# An antibody Fv against a Clostridium helix-turn-helix protein

The starting design is an antibody Fv, a paired heavy and light variable domain, set against a helix-turn-helix domain-containing protein from Clostridium.

Target sequence: MDEGQVLKTTIHLRQYRELAGLSVYKLSNLTGISRQSIMKIEKGSQPTANMIMKLCIALNVTPNELLGWEEKLNGERRITGGNDN

Starting design: VH: EVQLQESGPSLVKPSQTLSLTCSVTGDSITNGLWSWIRKFPGNKLEYMGYINYNGNTGYHPSLKSRISITRDTSKNQYYLQLNSVTTEDTATYYCASKNNAVWGAGTTVTVSS VL: DIVLTQSPATLSVTPGDSVSLSCRASQSIDDALHWYQQKSHESPRLLIKYADELESGIPSRFSGSGSGTDFTLSINSVETEDFGMYFCQQLYEDHWTFGGGTKLEIK

Co-folded model of the target and the binder:
Amino acid sequence: MDEGQVLKTTIHLRQYRELAGLSVYKLSNLTGISRQSIMKIEKGSQPTANMIMKLCIALNVTPNELLGWEEKLNGERRITGGNDN
Amino acid sequence: EVQLQESGPSLVKPSQTLSLTCSVTGDSITNGLWSWIRKFPGNKLEYMGYINYNGNTGYHPSLKSRISITRDTSKNQYYLQLNSVTTEDTATYYCASKNNAVWGAGTTVTVSS
Amino acid sequence: DIVLTQSPATLSVTPGDSVSLSCRASQSIDDALHWYQQKSHESPRLLIKYADELESGIPSRFSGSGSGTDFTLSINSVETEDFGMYFCQQLYEDHWTFGGGTKLEIK
Repeated sequence: MDEGQVLKTTIHLRQYRELAGLSVYKLSNLTGISRQSIMKIEKGSQPTANMIMKLCIALNVTPNELLGWEEKLNGERRITGGNDN
Repeated sequence: EVQLQESGPSLVKPSQTLSLTCSVTGDSITNGLWSWIRKFPGNKLEYMGYINYNGNTGYHPSLKSRISITRDTSKNQYYLQLNSVTTEDTATYYCASKNNAVWGAGTTVTVSS
Repeated sequence: DIVLTQSPATLSVTPGDSVSLSCRASQSIDDALHWYQQKSHESPRLLIKYADELESGIPSRFSGSGSGTDFTLSINSVETEDFGMYFCQQLYEDHWTFGGGTKLEIK
């Protein structure tokens, strides 16, 4: 809990929803997640694991893609570990 | 930085098909959602439709019977076809990307006999 | 169909004035409203996303507010480069419609 490495990050929900051509209204209908919850998640609220799974299924993306997890991890290693490329 | 440029005829006769090209530089068209928007005389804007990264399209309901948006990923271009035009289709046509944050310069098309 | 009604149609002001432009939706559209500026001989420019989110590169004198049916674009201390057309757009349904526009002109 106290590593100070918990990323306070907005997940890529708005990005992937917009790329899919979906309004919040349509994504809400596809996932059963309320429009208000989707709007809050896009503004930085943290979704539940169940919401993440529903969103990934509807958007046809992996949880890693939705969270940007691999990119954040690789960025941390490049900044701190320093591999030349 | 992404840049978009429209090209095509400036004059089209009624009942013909209007065909426009949007040329994209600075990003791959497989990485976004790509739109066509037009501005009529009198400053009224209309969102015509889009093609997204996986080739799916969405069209304004009033245009659905006459519009086609396609792409050629090898040329990094996407296209507008509007069939059976009338004088009411006279407008400036824009391509746009990034949720309409980036626009082309626009191309004016007049539909006249 | 969702109708967006912009008022006033024309707003005449002196540089330095603060102004508010209205966009009203015929039904609730949550926060799914964008604001655009178009100056003469230019392409439209996105100013505000989702009612109140200032687009990158847009001066902080622009701000947006509202939700549901009533939306406002505010310009604090209008500058000479701000004159032109302003449009709202809804993104709530399949077809994204624009308002009829407000012309901001010098008095």

Numbering runs sequentially along each chain rather than following an antibody scheme. All structures here are generated by modelling, and their effects on binding are predicted, not measured.

The heavy chain sits over the end of a target helix and the turn after it. Heavy-chain N99 meets target E18, while heavy-chain N52, Y53 and Y50 lie along target L19 and G21. The light chain faces a largely positive surface: its E53, D30, D31 and D94 form salt bridges with target R14, R35, K43 and K26, respectively. Light-chain Y50 and Y92 add aromatic packing and hydrogen bonds.

Each variant is built on and compared with the baseline, the best design up to that point, which is initially the starting design.

## The heavy chain at target E18 and L19

Carrying heavy-chain N99Q, the Fv is probably a much weaker binder than the baseline. The asparagine, in CDR-H3, rests against target E18 and hydrogen-bonds to it. Glutamine keeps the amide but holds it one carbon farther out, which may disturb that bond. The variant has no reliable modelled placement, and the contacts alone do not explain so large a drop.

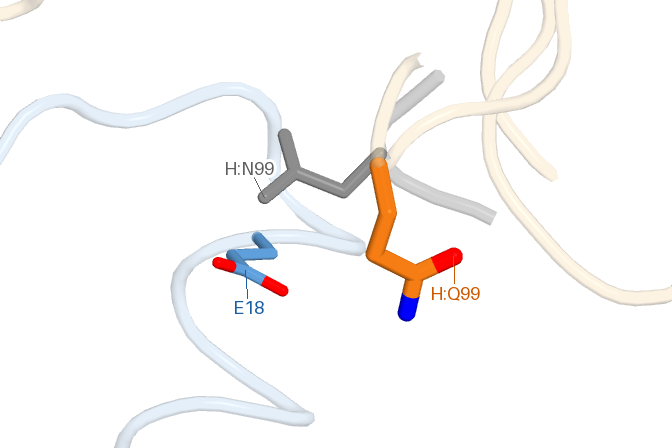
Heavy-chain N99Q beside target E18, with the old side chain in gray, the new one in orange and target residues in blue. Only one of the repeated predictions is pictured each time, with dashes for its possible hydrogen bonds; the text counts only contacts that most of the models share.

Upon the heavy-chain N52T change, the complex is predicted to form far less readily. This CDR-H2 asparagine hydrogen-bonds to the backbone of target L19, and with threonine the model finds no convincing arrangement. A shorter, branched side chain plausibly cannot bring its polar group to the same spot.

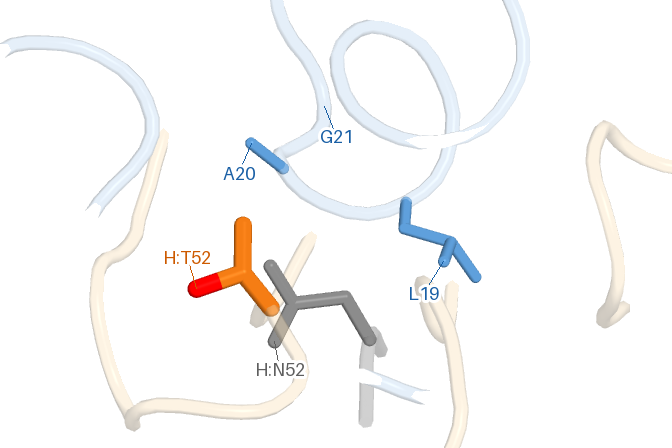
Heavy-chain N52T with target L19, A20 and G21.

## The light chain and the target's basic residues

With light-chain D30N, D52E and Y92S, predicted binding comes out far weaker than for the baseline. Light-chain D30 pairs with target R35 and touches M39, while light-chain D52 only grazes target K43. Light-chain Y92 lies against target Y25 and R35 and bonds through its backbone to S23. The variant's position is uncertain. Losing both a charge and a ring beside R35 could be responsible, but the changes cannot be separated.

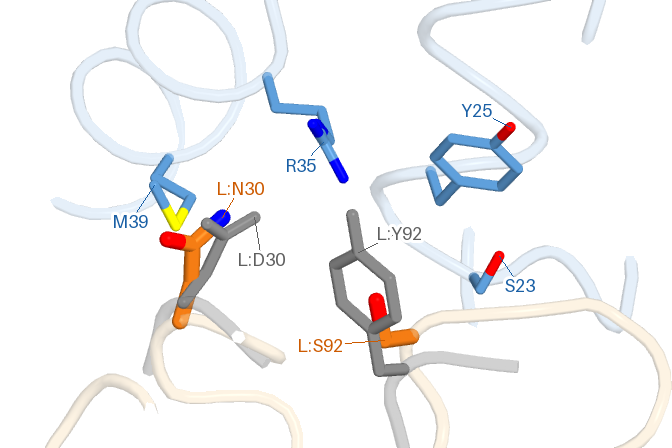
Light-chain Y92S and D30N with target S23, Y25, R35 and M39.

Once heavy-chain Y53R and light-chain D30L and Y50I are made, binding is expected to decrease sharply. Heavy-chain Y53 covers target L19, and light-chain Y50 leans on target R14 while hydrogen-bonding to R17 and E18. No dependable complex emerges. Leucine cannot keep the R35 salt bridge, isoleucine has no hydroxyl, and arginine brings charge to a hydrophobic contact, so any of them might contribute.

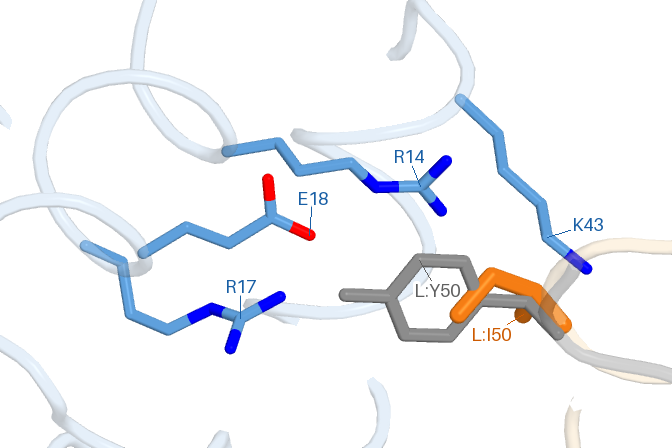
Light-chain Y50I, overlaid on the earlier design's pose, with target R14, R17, E18 and K43.

When heavy-chain N99Q is combined with light-chain Y50D and E53I, computed binding goes down steeply. The light-chain changes remove the ring and the acid that engage target R14, and the model cannot settle on a placement. Aspartate might seem a good partner for nearby arginines, but it is short and would also lie near target E18. Since N99Q alone already fares badly on this baseline, little can be inferred about the other two.

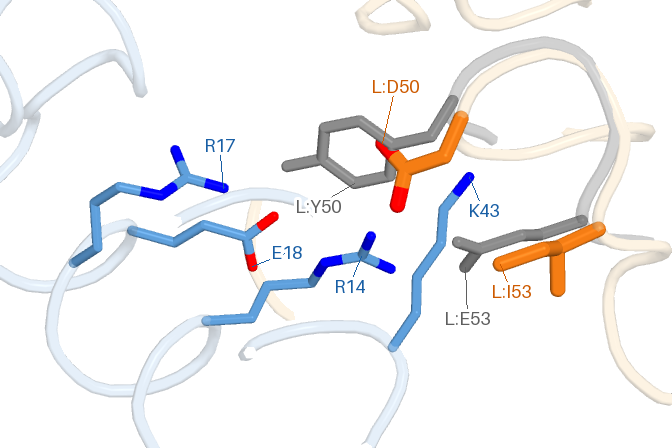
Light-chain Y50D and E53I, overlaid on the earlier design's pose, with target R14, R17, E18 and K43.

## CDR-H2 at the end of the helix

The predicted interaction between the target and the heavy-chain N52W variant suffers badly. Tryptophan replaces the small amide that bonds to the target L19 backbone, and no trustworthy structure results. With threonine also scoring poorly, the position seems to need a particular hydrogen-bonding geometry, which added bulk does not supply.

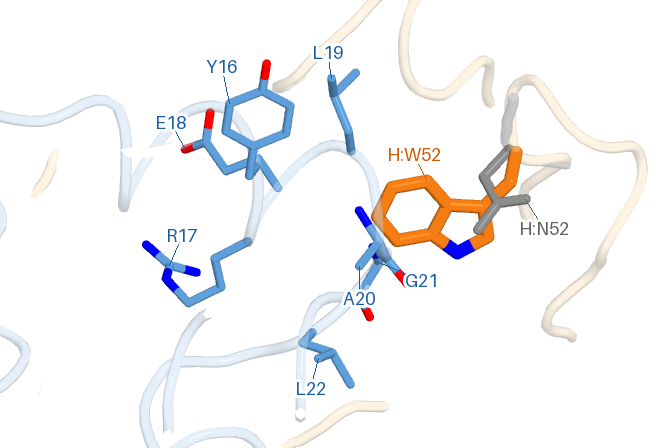
Heavy-chain N52W, overlaid on the earlier design's pose, with target Y16 through L22.

Carrying heavy-chain N52S with light-chain D30S and Y50L, the Fv probably binds far more weakly than the baseline. The original residues hold the target at the L19 backbone, at R35, and at R14, R17 and E18. The serines lack the reach or charge of what they replace, and leucine has no side-chain hydrogen bonds to offer. The binding mode is unresolved, and no single change can be blamed.

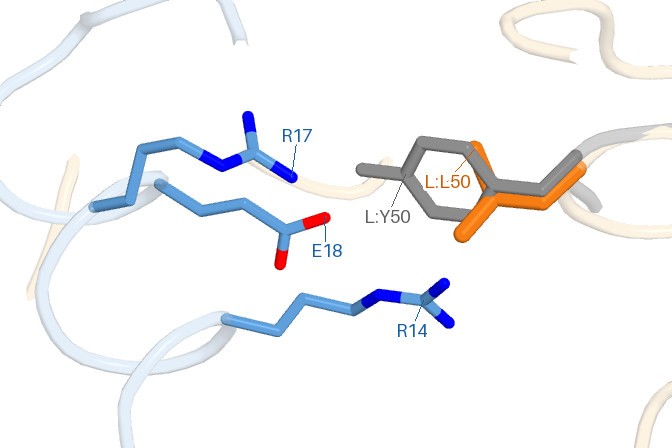
Light-chain Y50L, overlaid on the earlier design's pose, with target R14, R17 and E18.

Upon the heavy-chain Y53D change, the modelled complex forms much less readily. Tyrosine gives target L19 a broad surface to rest on, whereas aspartate is small, charged and costly to shield from water. The variant does not dock convincingly, which suggests that covering this leucine matters.

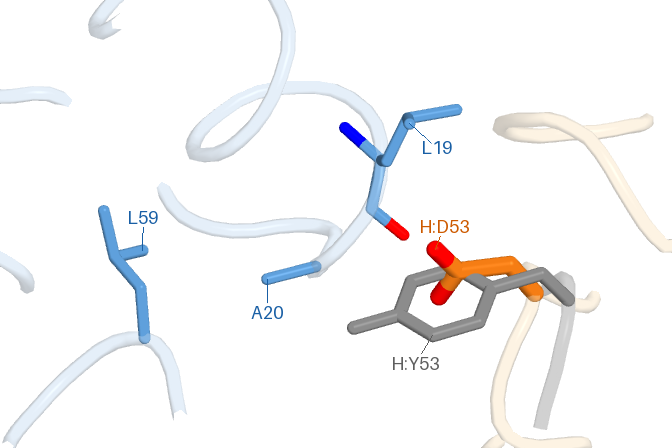
Heavy-chain Y53D, overlaid on the earlier design's pose, with target L19, A20 and L59.

## CDR-L2 at target R14, R17 and E18

With light-chain E53D, predicted binding comes out weaker than for the baseline, though the drop is smaller than in the preceding variants. The glutamate forms a salt bridge with target R14. Aspartate keeps the charge but is one carbon shorter, so reach may matter as well as charge. Its own contacts cannot be determined with confidence.

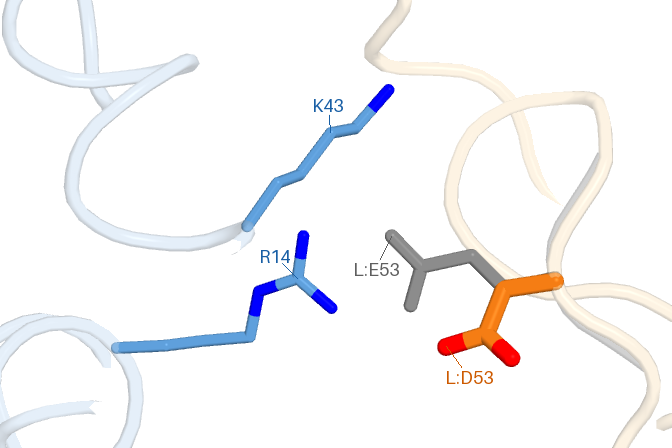
Light-chain E53D, overlaid on the earlier design's pose, with target R14 and K43.

Once light-chain Y50Q is introduced, binding is expected to fall well below the baseline. Glutamine can make hydrogen bonds, yet the variant has no well-defined position on the target. The likely lesson is that tyrosine does two jobs here: its ring lies against target R14 while holding a hydroxyl within reach of R17 and E18.

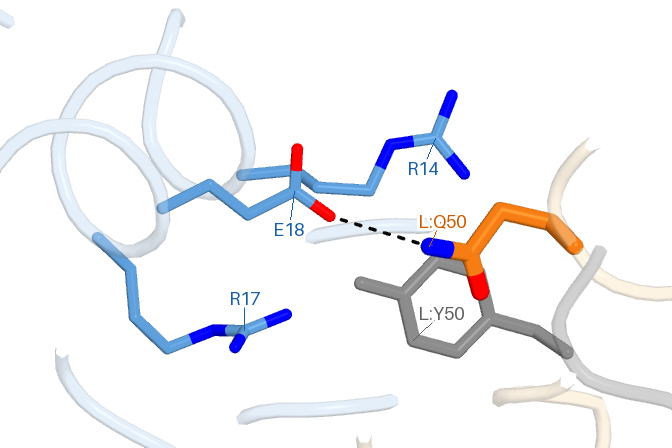
Light-chain Y50Q with target R14, R17 and E18.

## CDR-L3 and the rim of the heavy-chain site

With heavy-chain N52D and light-chain Y92G and D94L together, computed binding goes down a long way. Aspartate has asparagine's shape but cannot donate a hydrogen bond to the target backbone. Glycine removes the ring that lies on target Y25 and R35, and leucine gives up the salt bridge to target K26. The model yields no credible complex, and each change remains a possible cause.

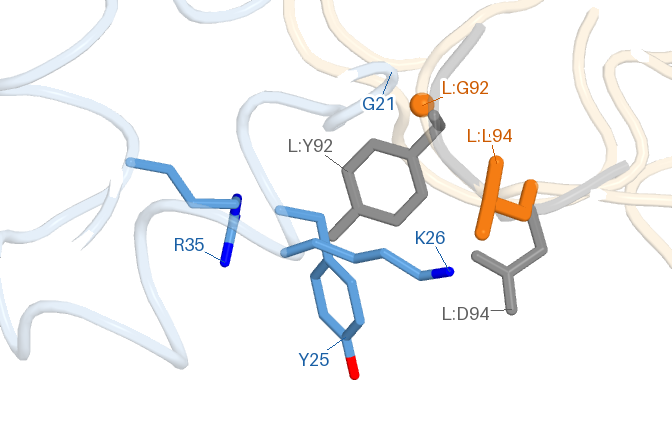
Light-chain Y92G and D94L, overlaid on the earlier design's pose, with target G21, Y25, K26 and R35.

For the variant with heavy-chain L33N and Y53W and light-chain D52Y, the predicted interaction suffers greatly. Heavy-chain L33 only brushes target E18, L19 and G21, and light-chain D52 is similarly marginal at target K43. Tryptophan keeps an aromatic ring at the position facing target L19, but the placement becomes unreliable. The old contacts do not explain the loss well.

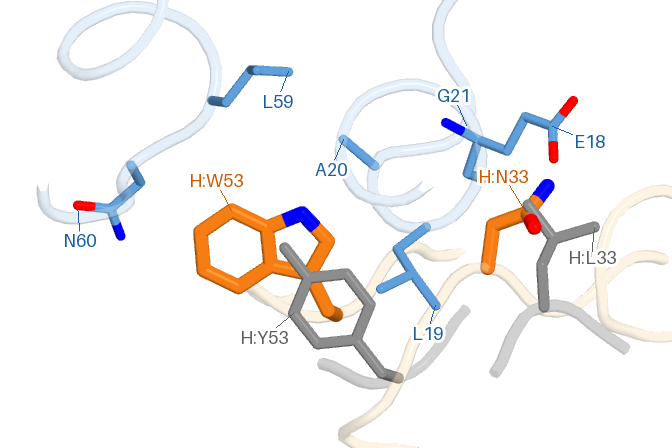
Heavy-chain Y53W and L33N with target E18 through G21, L59 and N60.

Carrying heavy-chain N54R, the Fv is probably a stronger binder than the baseline. This CDR-H2 asparagine makes no consistent contact with the target. Arginine reaches target N60, in a loop, lying against it and hydrogen-bonding to its backbone. Elsewhere, light-chain D94 stops packing against target K26. The long side chain appears to add a foothold that outweighs this loss, and N54R joins the baseline.

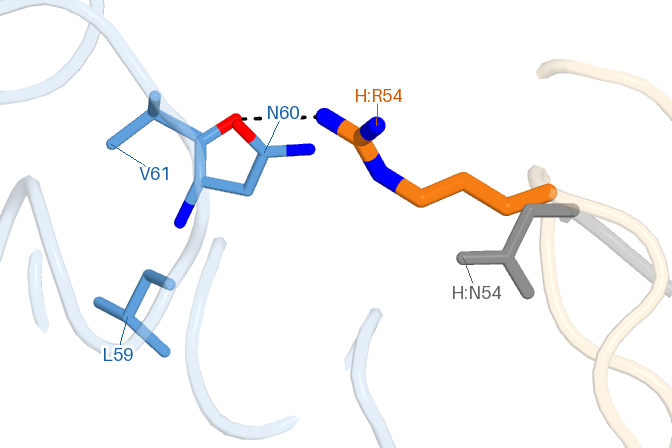
Heavy-chain N54R with target L59, N60 and V61.

## Both chains around target E18

Upon adding heavy-chain N99Q to the new baseline, the complex is predicted to form about as readily as without it. Glutamine still rests against target E18 but loses asparagine's hydrogen bond. The same change was very costly in the starting design, so the contact from heavy-chain R54 may make the interface more forgiving. With no gain, N99 stays.

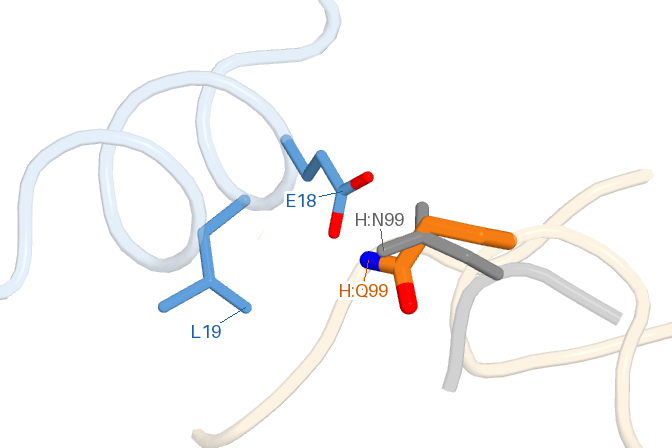
Heavy-chain N99Q with target E18 and L19.

With heavy-chain N31Y and N99K and light-chain Y50W, predicted binding comes out far below the baseline. Heavy-chain N31 only skims target L19. Lysine could in principle pair with target E18, and tryptophan could stack on target R14, but the model places the variant too uncertainly to support either. Added bulk or the missing light-chain Y50 hydroxyl may be responsible.

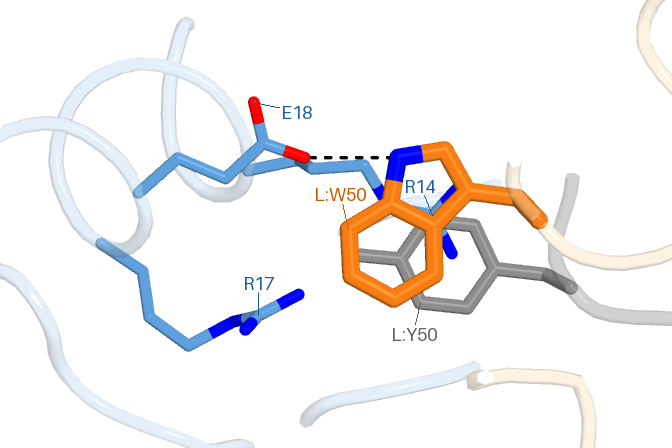
Light-chain Y50W with target R14, R17 and E18.

## The light-chain loops from target R14 to K43

Once light-chain Y50E, E53Q and E93L are made, binding is expected to decrease greatly. Light-chain E93, in CDR-L3, lies against target Y25 and bonds through its backbone to S23. The other two changes remove the ring and the salt bridge at target R14, and no firm binding mode is found. The earlier single changes at light-chain 50 and 53 make those positions the likelier cause.

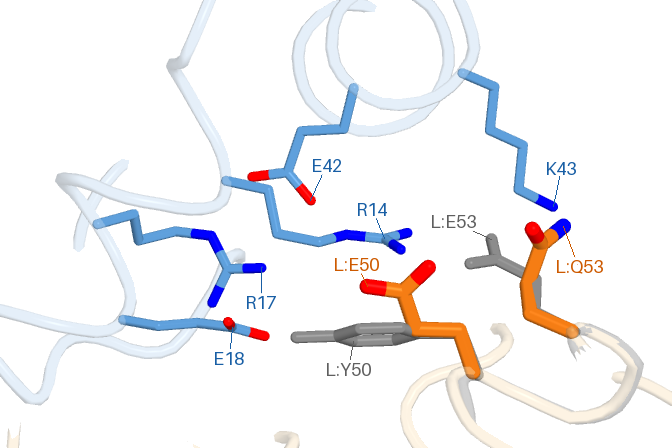
Light-chain Y50E and E53Q, overlaid on the earlier design's pose, with target R14, R17, E18, E42 and K43.

When heavy-chain G32N is combined with light-chain D31N and E93L, computed binding goes up by a large margin. Heavy-chain N32 only grazes target L19, as glycine did. Light-chain N31 stays against target M39 but gives up the salt bridge to K43. Light-chain L93 keeps the contact with target Y25, a reasonable partner for a nonpolar side chain, without the backbone bond to S23.

Elsewhere, heavy-chain N52 gains packing and a hydrogen bond to the backbone at target A20, and heavy-chain Y53 forms a backbone-to-backbone bond with target L19. Heavy-chain N99 loses its packing on target E18. The gain may come from a closer seating of CDR-H2, though no one change can be credited. All three are carried forward.

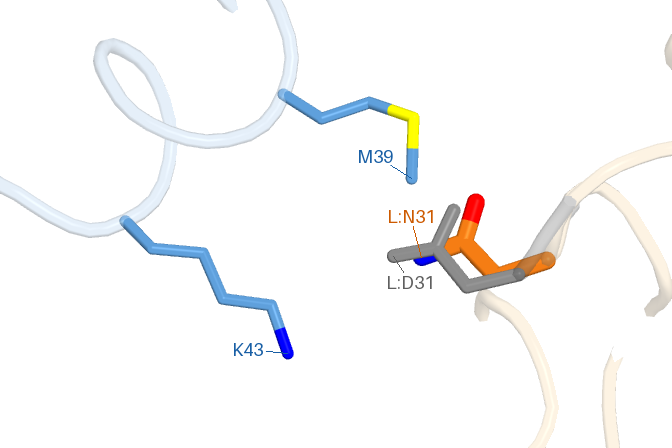
Light-chain D31N with target M39 and K43.

## What this target wants from a binder

The best design overall carries heavy-chain G32N and N54R with light-chain D31N and E93L. Its interface is modelled with confidence, and it is predicted to bind far better than the starting design.

Final design: VH: EVQLQESGPSLVKPSQTLSLTCSVTGDSITNNLWSWIRKFPGNKLEYMGYINYRGNTGYHPSLKSRISITRDTSKNQYYLQLNSVTTEDTATYYCASKNNAVWGAGTTVTVSS VL: DIVLTQSPATLSVTPGDSVSLSCRASQSIDNALHWYQQKSHESPRLLIKYADELESGIPSRFSGSGSGTDFTLSINSVETEDFGMYFCQQLYLDHWTFGGGTKLEIK

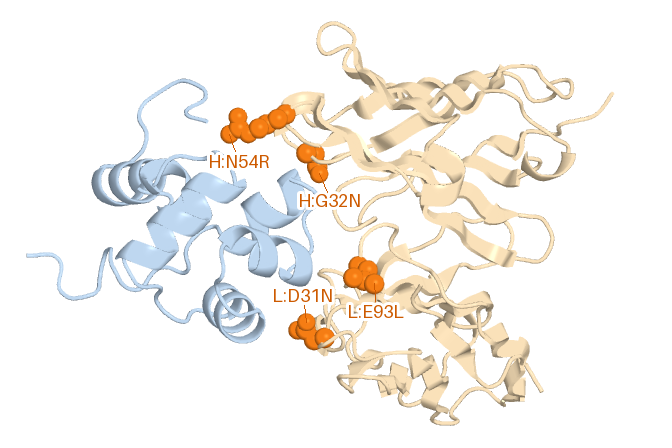
The whole final complex, with the target in pale blue, the binder in pale orange and side chains that differ from the start as orange spheres.

On the heavy chain, the predictions favor a close fit around target E18 to G21. That means a small amide at 52 to bond with the backbone, tyrosine at 53 to cover L19 and A20, and a long hydrogen-bond donor, arginine, at 54 to reach N60. Heavy-chain L33 and Y50 add packing on L19 and G21. Target E18 is met by a salt bridge from heavy-chain K98 and a hydrogen bond from N99, where glutamine is at best neutral.

On the light chain, the predictions favor tyrosine at 50 for target R14, R17 and E18, and glutamate at 53, which in the final model bridges both R14 and K43. Light-chain D30 and Y92 hold target R35, although they were only ever changed alongside other residues. Not every acid is needed: the best design has a neutral amide at light-chain 31 against M39 and leucine at 93 against Y25.

The predictions argue against replacing heavy-chain N52 or light-chain Y50, putting a small charged residue at heavy-chain 53, or shortening light-chain E53. Even conservative changes at established contacts can be costly in these models, while the one gain traceable to a single change comes from extending a side chain that had no steady contact.